# Minibinder design against a SET domain-containing protein from Saprospiraceae bacterium

Target sequence: MSSTSMAYDFTEVRESGIHGLGVFAKVDIPKGTIWWKGEADKNVLLLNRDQYHNFLLSDHAPLKAHFWDVLATYSYYAPQVDALVLCLDNVRYVNHCKSPNSHTPIDAFPLVSVALRDIKQGEEIVEDYDEYLFCPWAEELDKMRWPT

Starting binder: SDEEELDKLLEEANRLFAEAVNLFFELLADDIESSSESDDDDEKKRRQEIIHELFEEVLEPFFDEDLEKNKELAKTQIEKAKKLIELIKEERQ

Predicted starting complex, target first:
Amino acid sequence: MSSTSMAYDFTEVRESGIHGLGVFAKVDIPKGTIWWKGEADKNVLLLNRDQYHNFLLSDHAPLKAHFWDVLATYSYYAPQVDALVLCLDNVRYVNHCKSPNSHTPIDAFPLVSVALRDIKQGEEIVEDYDEYLFCPWAEELDKMRWPT
Amino acid sequence: SDEEELDKLLEEANRLFAEAVNLFFELLADDIESSSESDDDDEKKRRQEIIHELFEEVLEPFFDEDLEKNKELAKTQIEKAKKLIELIKEERQ
């Protein structure tokens, strides 16, 4: 039995009108509901500063590798664990919107996603990527995620 | 149902991917820490081959959208990852 991917209980992945694939509510999700929790080595990977640095310095991972696009697209920085959180499950398809209905609280629930308002069944779940933090030790990756 | 079967395959694939990434970074750290000591050129070469193989055969393809849609491709990738991970663990014992 796995509690690591509760997103499957609340959501499904479908083609998005915003971009590529997106995450959609399978049921009504009341405001304040924690609909996703990240658990290391189950549905997320935590990559710390030393791992990131070793990857940059290695002969095996040039900056053009597809894995860089993966990190830039599917990870966020979680300061409470000082790590990049690489999302492996459906949550990685959550799209950006300036009028979000979901939020990743950093100070209360470091590896959760919470409904900001009532989300109706069939509605796409979106977050405001501008609320995510720069990773203080991953400047090259930050430039890929927030190009100027 | 087919949807439930695919979800279970993807969960297994995620677990195997996490295991492969952890091995990859462990081997990278070992390679960097031992770079000033040349014990055995064959051992260094083998470690670098394994790092390359993990990256190219497991890490890179797991985020391909085709895996999300194709049970047979997911099954094939899971078996490939399992075999490689098992081989690496046996060689490192």

All structures here are computed, and every binding outcome is a prediction from those models, not a measurement.

## Trial 1: Asp7→Asn and Glu68→Ile

With Asp7→Asn and Glu68→Ile, the design ranks higher than the start and becomes the incumbent. In helix 1, Asp7 has no stable contact, whereas neutral Asn rests against the target's Tyr8. In helix 3, Ile68 gives up a salt bridge to target Arg92 but keeps packing on Tyr93 and adds Val13. The extra packing may outweigh the lost charge pair, though neither edit can be credited alone.

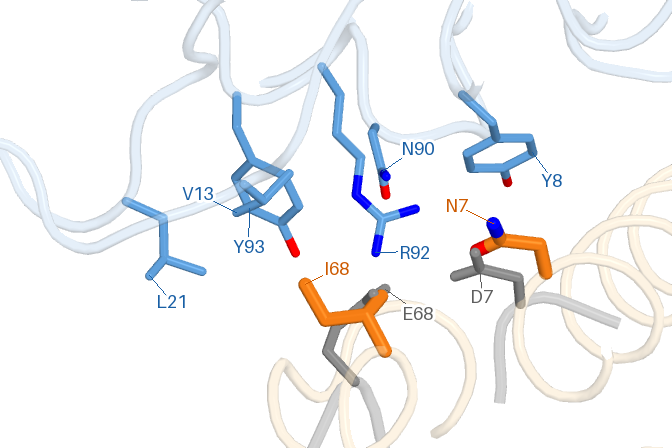
Glu68→Ile and Asp7→Asn with target Tyr8, Val13, Arg92 and Tyr93; old side chains are gray, new ones orange and target residues blue. Dashes in these pictures mark polar contacts in a single prediction; the text goes by what most predictions agree on, which may be fewer bonds.

## Trial 2: Glu65→Pro and Thr76→Lys

Glu65→Pro with Thr76→Lys ranks far lower than the incumbent. Glu65 lies against the target's Leu21, while Pro only grazes Leu21 and Tyr93. Proline also lacks a backbone NH and may disturb helix 3. Position 76, in helix 4, makes no lasting target contact with either side chain.

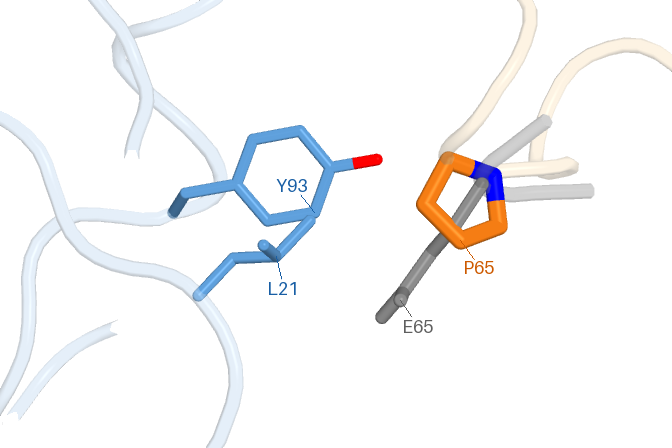
Glu65→Pro beside target Leu21 and Tyr93.

## Trial 3: Arg15→Gln and Leu28→Ile

Two helix 1 edits, Arg15→Gln and Leu28→Ile, send the design far lower. Gln15 gives up arginine's packing against target Lys42. Leu28 sits on the target's Phe55, which Ile merely brushes, and binder Ile32 loses target Leu57. Isoleucine branches nearer the backbone than leucine, so equal size need not mean equal fit.

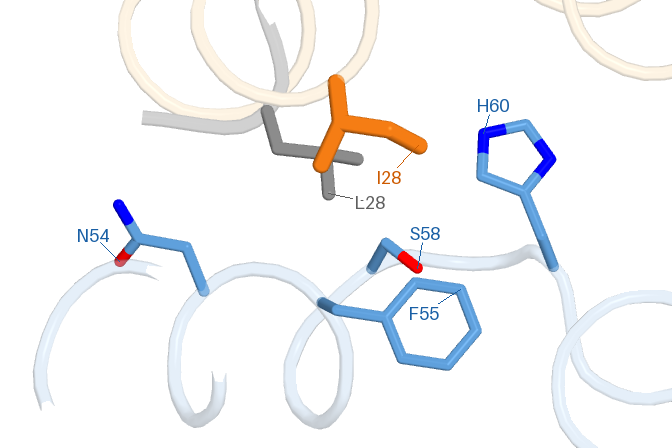
Leu28→Ile near target Asn54, Phe55, Ser58 and His60.

## Trial 4: Phe17→Ala and Ala18→Val

The variant carrying Phe17→Ala and Ala18→Val ranks lower. Without its ring, position 17 hardly reaches target Leu88. Val18 stays on target Asp41 but exchanges Leu45 for Leu88, and binder Asn22, one turn along, loses its hydrogen bond to Asp41. Moving bulk between these neighbours apparently fails to preserve the fit.

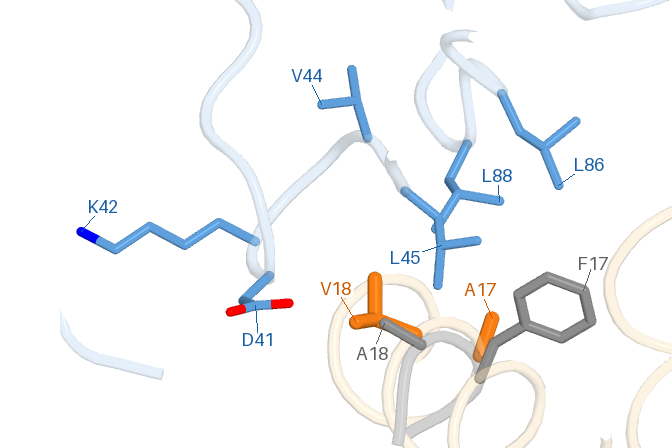
Ala18→Val and Phe17→Ala with target Asp41, Leu45 and Leu88.

## Trial 5: Glu3→Arg and Glu60→Asp

Glu3→Arg and Glu60→Asp together lower the ranking. In the incumbent, Glu3 forms a salt bridge with target Lys26, which a positive Arg cannot maintain. In helix 2, Asp60 is one methylene shorter than Glu and scarcely meets target His66, where Glu packs. Either loss could contribute.

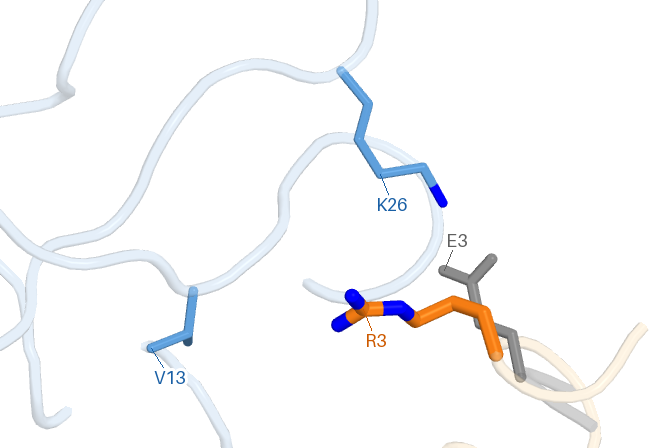
Glu3→Arg with target Val13 and Lys26.

## Trial 6: Ala18→Ser and Phe63→Tyr

Combining Ala18→Ser with Phe63→Tyr ranks far lower. Tyr63 retains phenylalanine's packing on target Val70, Tyr74 and Arg92 and adds a hydrogen bond to the backbone of Cys87. Polar Ser18, however, loses alanine's close fit on target Asp41 and Leu45, and binder Asn22 again lets go of Asp41. An added hydrogen bond does not guarantee a better interface.

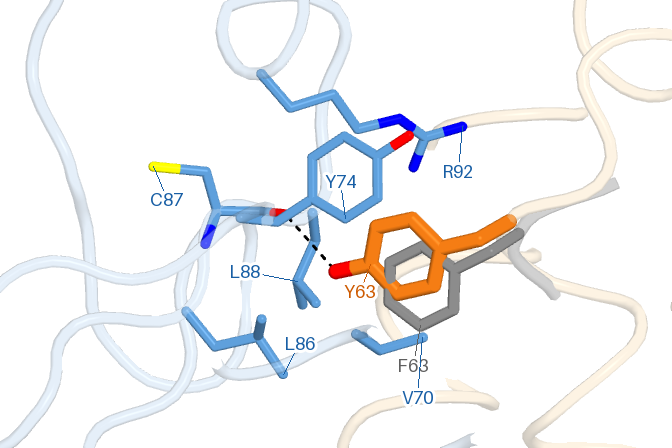
Phe63→Tyr among target Val70, Tyr74, Cys87 and Arg92.

## Trial 7: Phe55→His and Glu60→Ala

The design ranks lower with Phe55→His and Glu60→Ala, both in helix 2. Binder His55 keeps phenylalanine's contact with target Leu63 and adds His66, which the short Ala60 now barely reaches. The binder shifts, and its Asn7 leaves target Tyr8. A polar ring may suit the leucine less well, but the movement makes a local explanation uncertain.

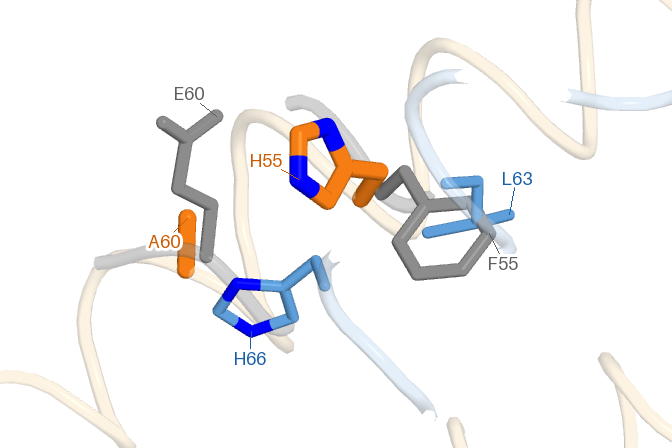
Phe55→His and Glu60→Ala near target Leu63 and His66, with the old binder laid onto the new pose.

## Trial 8: Arg15→Lys and Ala18→Met

Arg15→Lys plus Ala18→Met falls far lower in the ranking. Lys15 preserves the charge but not the contact with target Lys42. Met18 reaches target Asp41, Lys42 and Leu88 while losing Leu45. As with Val and Ser at this position, the bond from binder Asn22 to Asp41 disappears, suggesting that anything larger than alanine disturbs this patch.

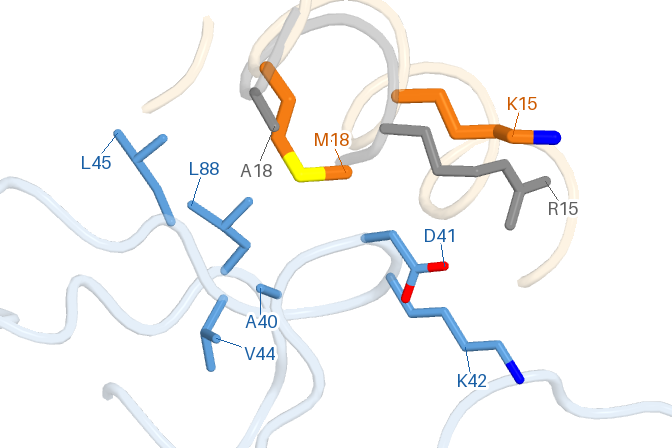
Ala18→Met and Arg15→Lys with target Asp41, Lys42, Leu45 and Leu88.

## Trial 9: His52→Tyr and Ile68→Glu

His52→Tyr with Ile68→Glu ranks higher, making a new incumbent that also keeps Asn7. In helix 2, His52 only skims target Leu63, whereas the larger Tyr packs on both Leu63 and His60. The restored Glu68 trades nonpolar packing for a salt bridge to target Arg92 and a hydrogen bond to Tyr93.

Binder Glu56 now engages target Pro62 and the Leu63 backbone, and binder Asn14 bonds to the backbone of target Leu88. Both edits may help, and Ile68 is evidently not needed to surpass the start.

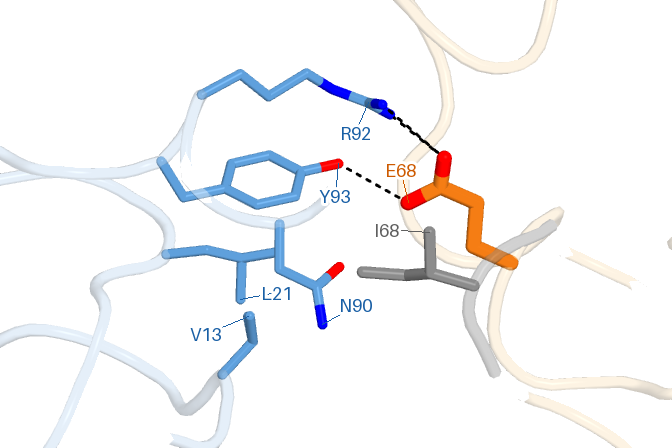
Ile68→Glu with target Val13, Arg92 and Tyr93.

## Trial 10: Glu56→Tyr and Phe62→Trp

Introducing Glu56→Tyr and Phe62→Trp in helix 2 yields a lower rank. Tyr56 still packs on target Pro62 and Leu63, and adds His66, but lacks glutamate's backbone hydrogen bond. In this incumbent, Phe62 nestles among target Val70, Tyr74, Leu88 and Arg92. Trp keeps only a glancing contact with Arg92, so its double ring is probably too large for the site.

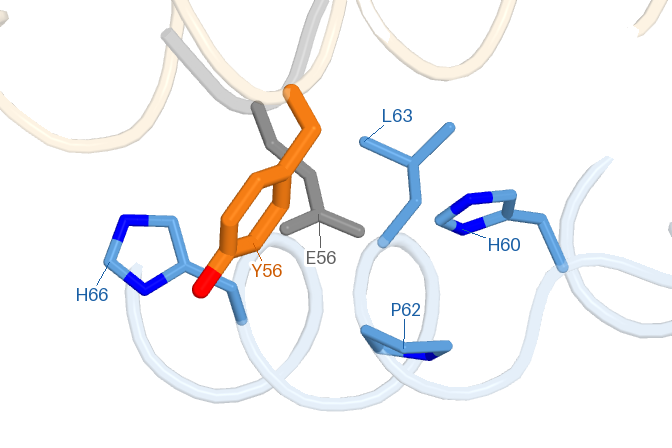
Glu56→Tyr beside target Pro62, Leu63 and His66.

## Trial 11: Arg47→Ile and Glu56→His

Arg47→Ile and Glu56→His leave the design far lower. Position 47, in helix 2, has no steady target contact before or after. His56 loses both glutamate's packing and its hydrogen bond, the pose moves, and binder Tyr52 comes off target His60 and Leu63. Position 56 is the likelier cause, although an indirect effect from position 47 remains possible.

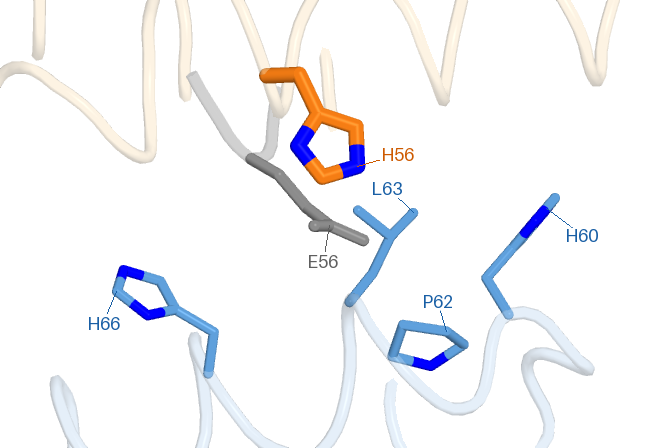
Glu56→His with target His60, Pro62, Leu63 and His66.

## Trial 12: Glu56→His and Glu60→Lys

Paired with Glu60→Lys, Glu56→His again ranks far lower. Lys60 gains packing on target His66, which Glu60 no longer steadily contacts in this incumbent. Yet His56 only brushes target Leu63, and the binder shifts once more. Two similar outcomes sharing one edit strengthen the inference that Glu56 helps hold helix 2 in place.

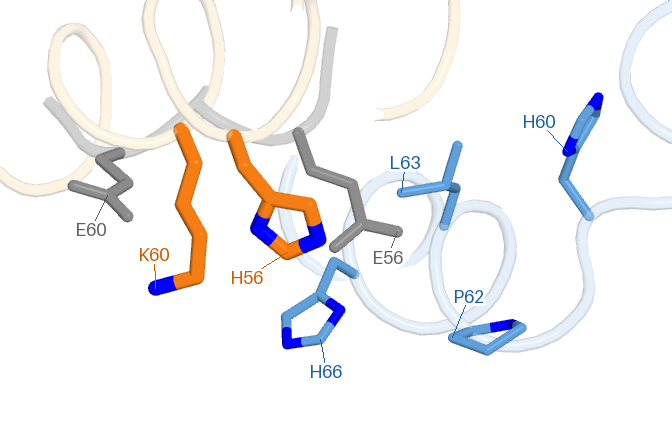
Glu56→His and Glu60→Lys near target Pro62, Leu63 and His66.

## Trial 13: Leu28→Trp and Glu56→Ser

A far lower rank follows Leu28→Trp and Glu56→Ser. Leu28 lies on target Asn54 and Ser58, whereas Trp lies on Phe55 and Ser58. Binder Phe25 loses that same target Phe55, perhaps crowded out by the indole. Ser56 can form hydrogen bonds but seems too short to replace glutamate at the target's Leu63 backbone.

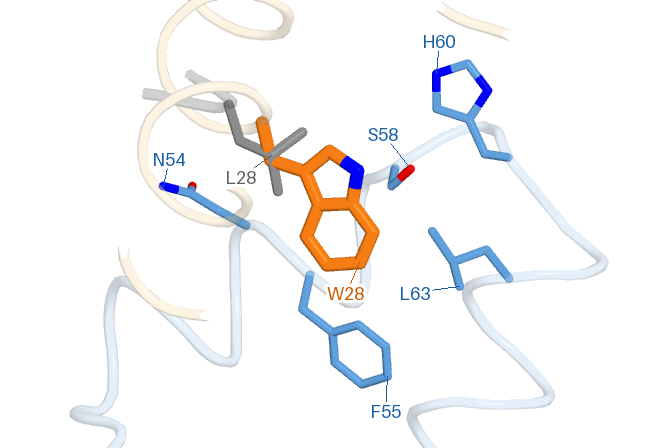
Leu28→Trp with target Asn54, Phe55 and Ser58.

## Trial 14: Phe25→Ile and Glu68→Thr

With Phe25→Ile and Glu68→Thr, the design ranks far lower. In helix 1, Phe25 spans target Leu47, Gln51, Phe55 and Phe67. Ile keeps the first two but loses both aromatic partners, and the pose changes. Thr68 offers neither glutamate's polar bonds to target Arg92 and Tyr93 nor the packing seen with Ile68, so two separate patches are probably weakened.

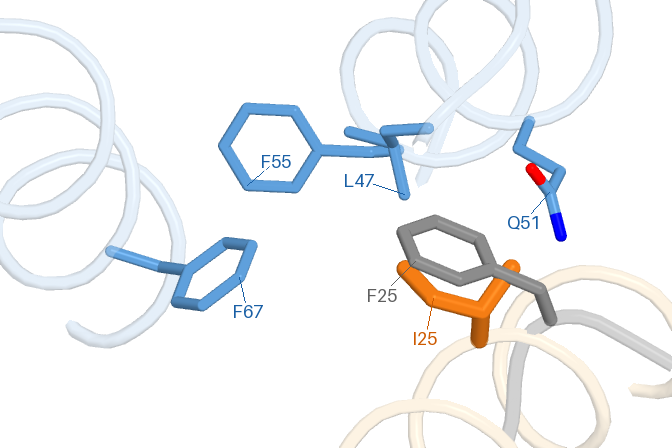
Phe25→Ile among target Leu47, Gln51, Phe55 and Phe67.

## Trial 15: Leu10→Lys and Ile32→Leu

Leu10→Lys and Ile32→Leu, both in helix 1, rank lower. Lys10 packs on target Tyr8 more than Leu does, and Leu32 keeps isoleucine's contacts with target Asn54 and Leu57. These local contacts do not explain the drop. Elsewhere, binder Asn14 switches its hydrogen bond from target Leu88 to Tyr8, and binder Phe55 loses target Phe67.

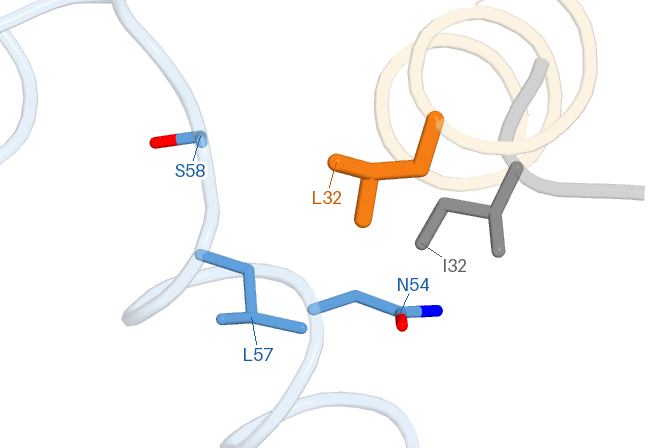
Ile32→Leu beside target Asn54, Leu57 and Ser58.

## Trial 16: Phe55→His and Glu56→Lys

The pair Phe55→His and Glu56→Lys ranks far lower. No reliable pose emerges, so new contacts cannot be assigned. The edits remove a hydrophobic ring from target Leu63 and Phe67 and replace the neighbouring hydrogen-bond acceptor with a positive donor. Together they plausibly undo the anchoring of helix 2.

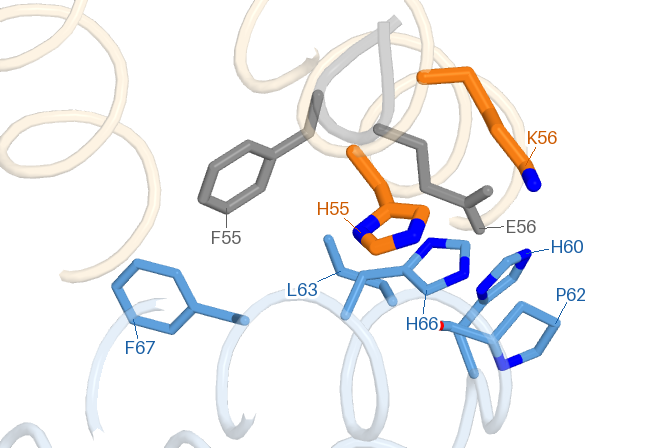
Phe55→His and Glu56→Lys near target Pro62, Leu63 and Phe67, with the variant laid onto the earlier design's pose.

## Trial 17: Glu11→Trp and Phe17→Tyr

Making Glu11→Trp and Phe17→Tyr in helix 1 lowers the rank. Glu11 packs on target Thr4 and Tyr8 and bonds to the Ser5 backbone. Trp spreads across target Ser2 through Ser5, Glu39, Lys42 and Asn43, bonding to the Ser2 backbone but leaving Tyr8. Tyr17 stays on target Leu88. Meanwhile binder Phe62 loses target Val70 and Tyr74, and a broad polar contact may be poor compensation for that packing.

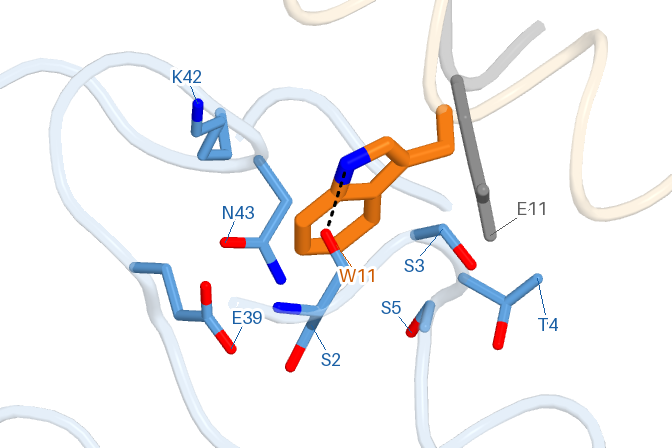
Glu11→Trp with target Ser2, Thr4, Ser5, Glu39, Lys42 and Asn43.

## Trial 18: Glu56→Thr and Phe63→Gly

Glu56→Thr with Phe63→Gly ranks far lower. Thr56 touches target His66 in place of Pro62 and Leu63. Gly63 has no side chain to cover target His66, Asp69 and Val70, and in a shifted pose it forms a backbone hydrogen bond with target Leu21. Glycine's flexibility may also loosen the end of helix 2.

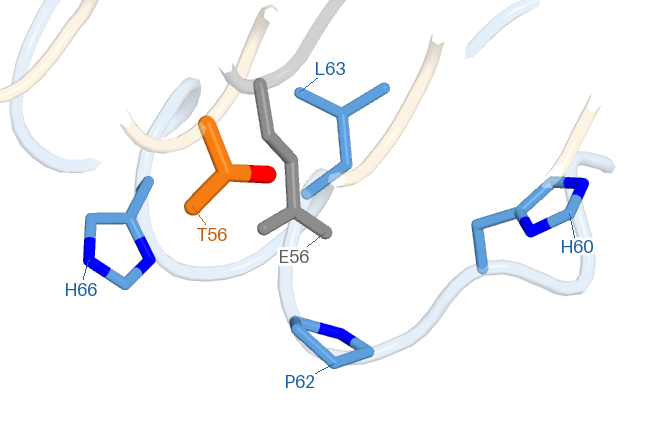
Glu56→Thr with target Pro62, Leu63 and His66.

## The final design

The best design is the incumbent from trial 9, which carries Asp7→Asn and His52→Tyr, with Glu68 restored. It ranks far higher than the start, and its interface is predicted with confidence.

Final binder: SDEEELNKLLEEANRLFAEAVNLFFELLADDIESSSESDDDDEKKRRQEIIYELFEEVLEPFFDEDLEKNKELAKTQIEKAKKLIELIKEERQ

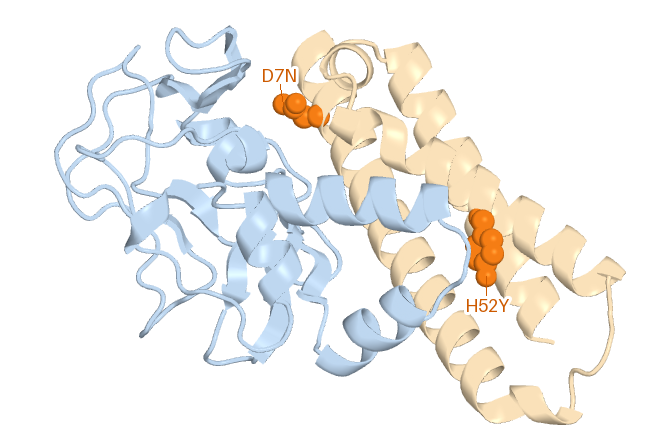
The whole final complex, with the target pale blue, the binder pale orange and side chains that differ from the start as orange spheres.

## What this target wants from a binder

The predictions favor a well-fitted hydrophobic face on helices 1 and 2, though paired edits make each single preference an inference. In helix 1, Phe25 covers target Leu47, Phe55 and Phe67, Phe17 meets target Leu88, and Leu28 and Ile32 lie along target Asn54, Leu57 and Ser58. In helix 2, Tyr52 and Phe55 gather around target Leu63, while Phe62 and Phe63 cover the region around target Val70.

The favored polar residues have specific partners. Binder Glu56 bonds to the target's Leu63 backbone, and every variant replacing it ranks lower. Binder Asn14 bonds to the target's Leu88 backbone, and Asn22 to target Asp41, an arrangement that seems to need a small Ala18. Neutral Asn7 sits on target Tyr8. Glu68 pairs with target Arg92 and Tyr93, although Ile there also appears in an improved design.

The predictions argue against enlarging binder positions 18, 28 or 62, removing the rings at 17, 25 or 63, placing histidine at 55, or putting proline at 65. They also give little support to adding contacts at the expense of these anchors.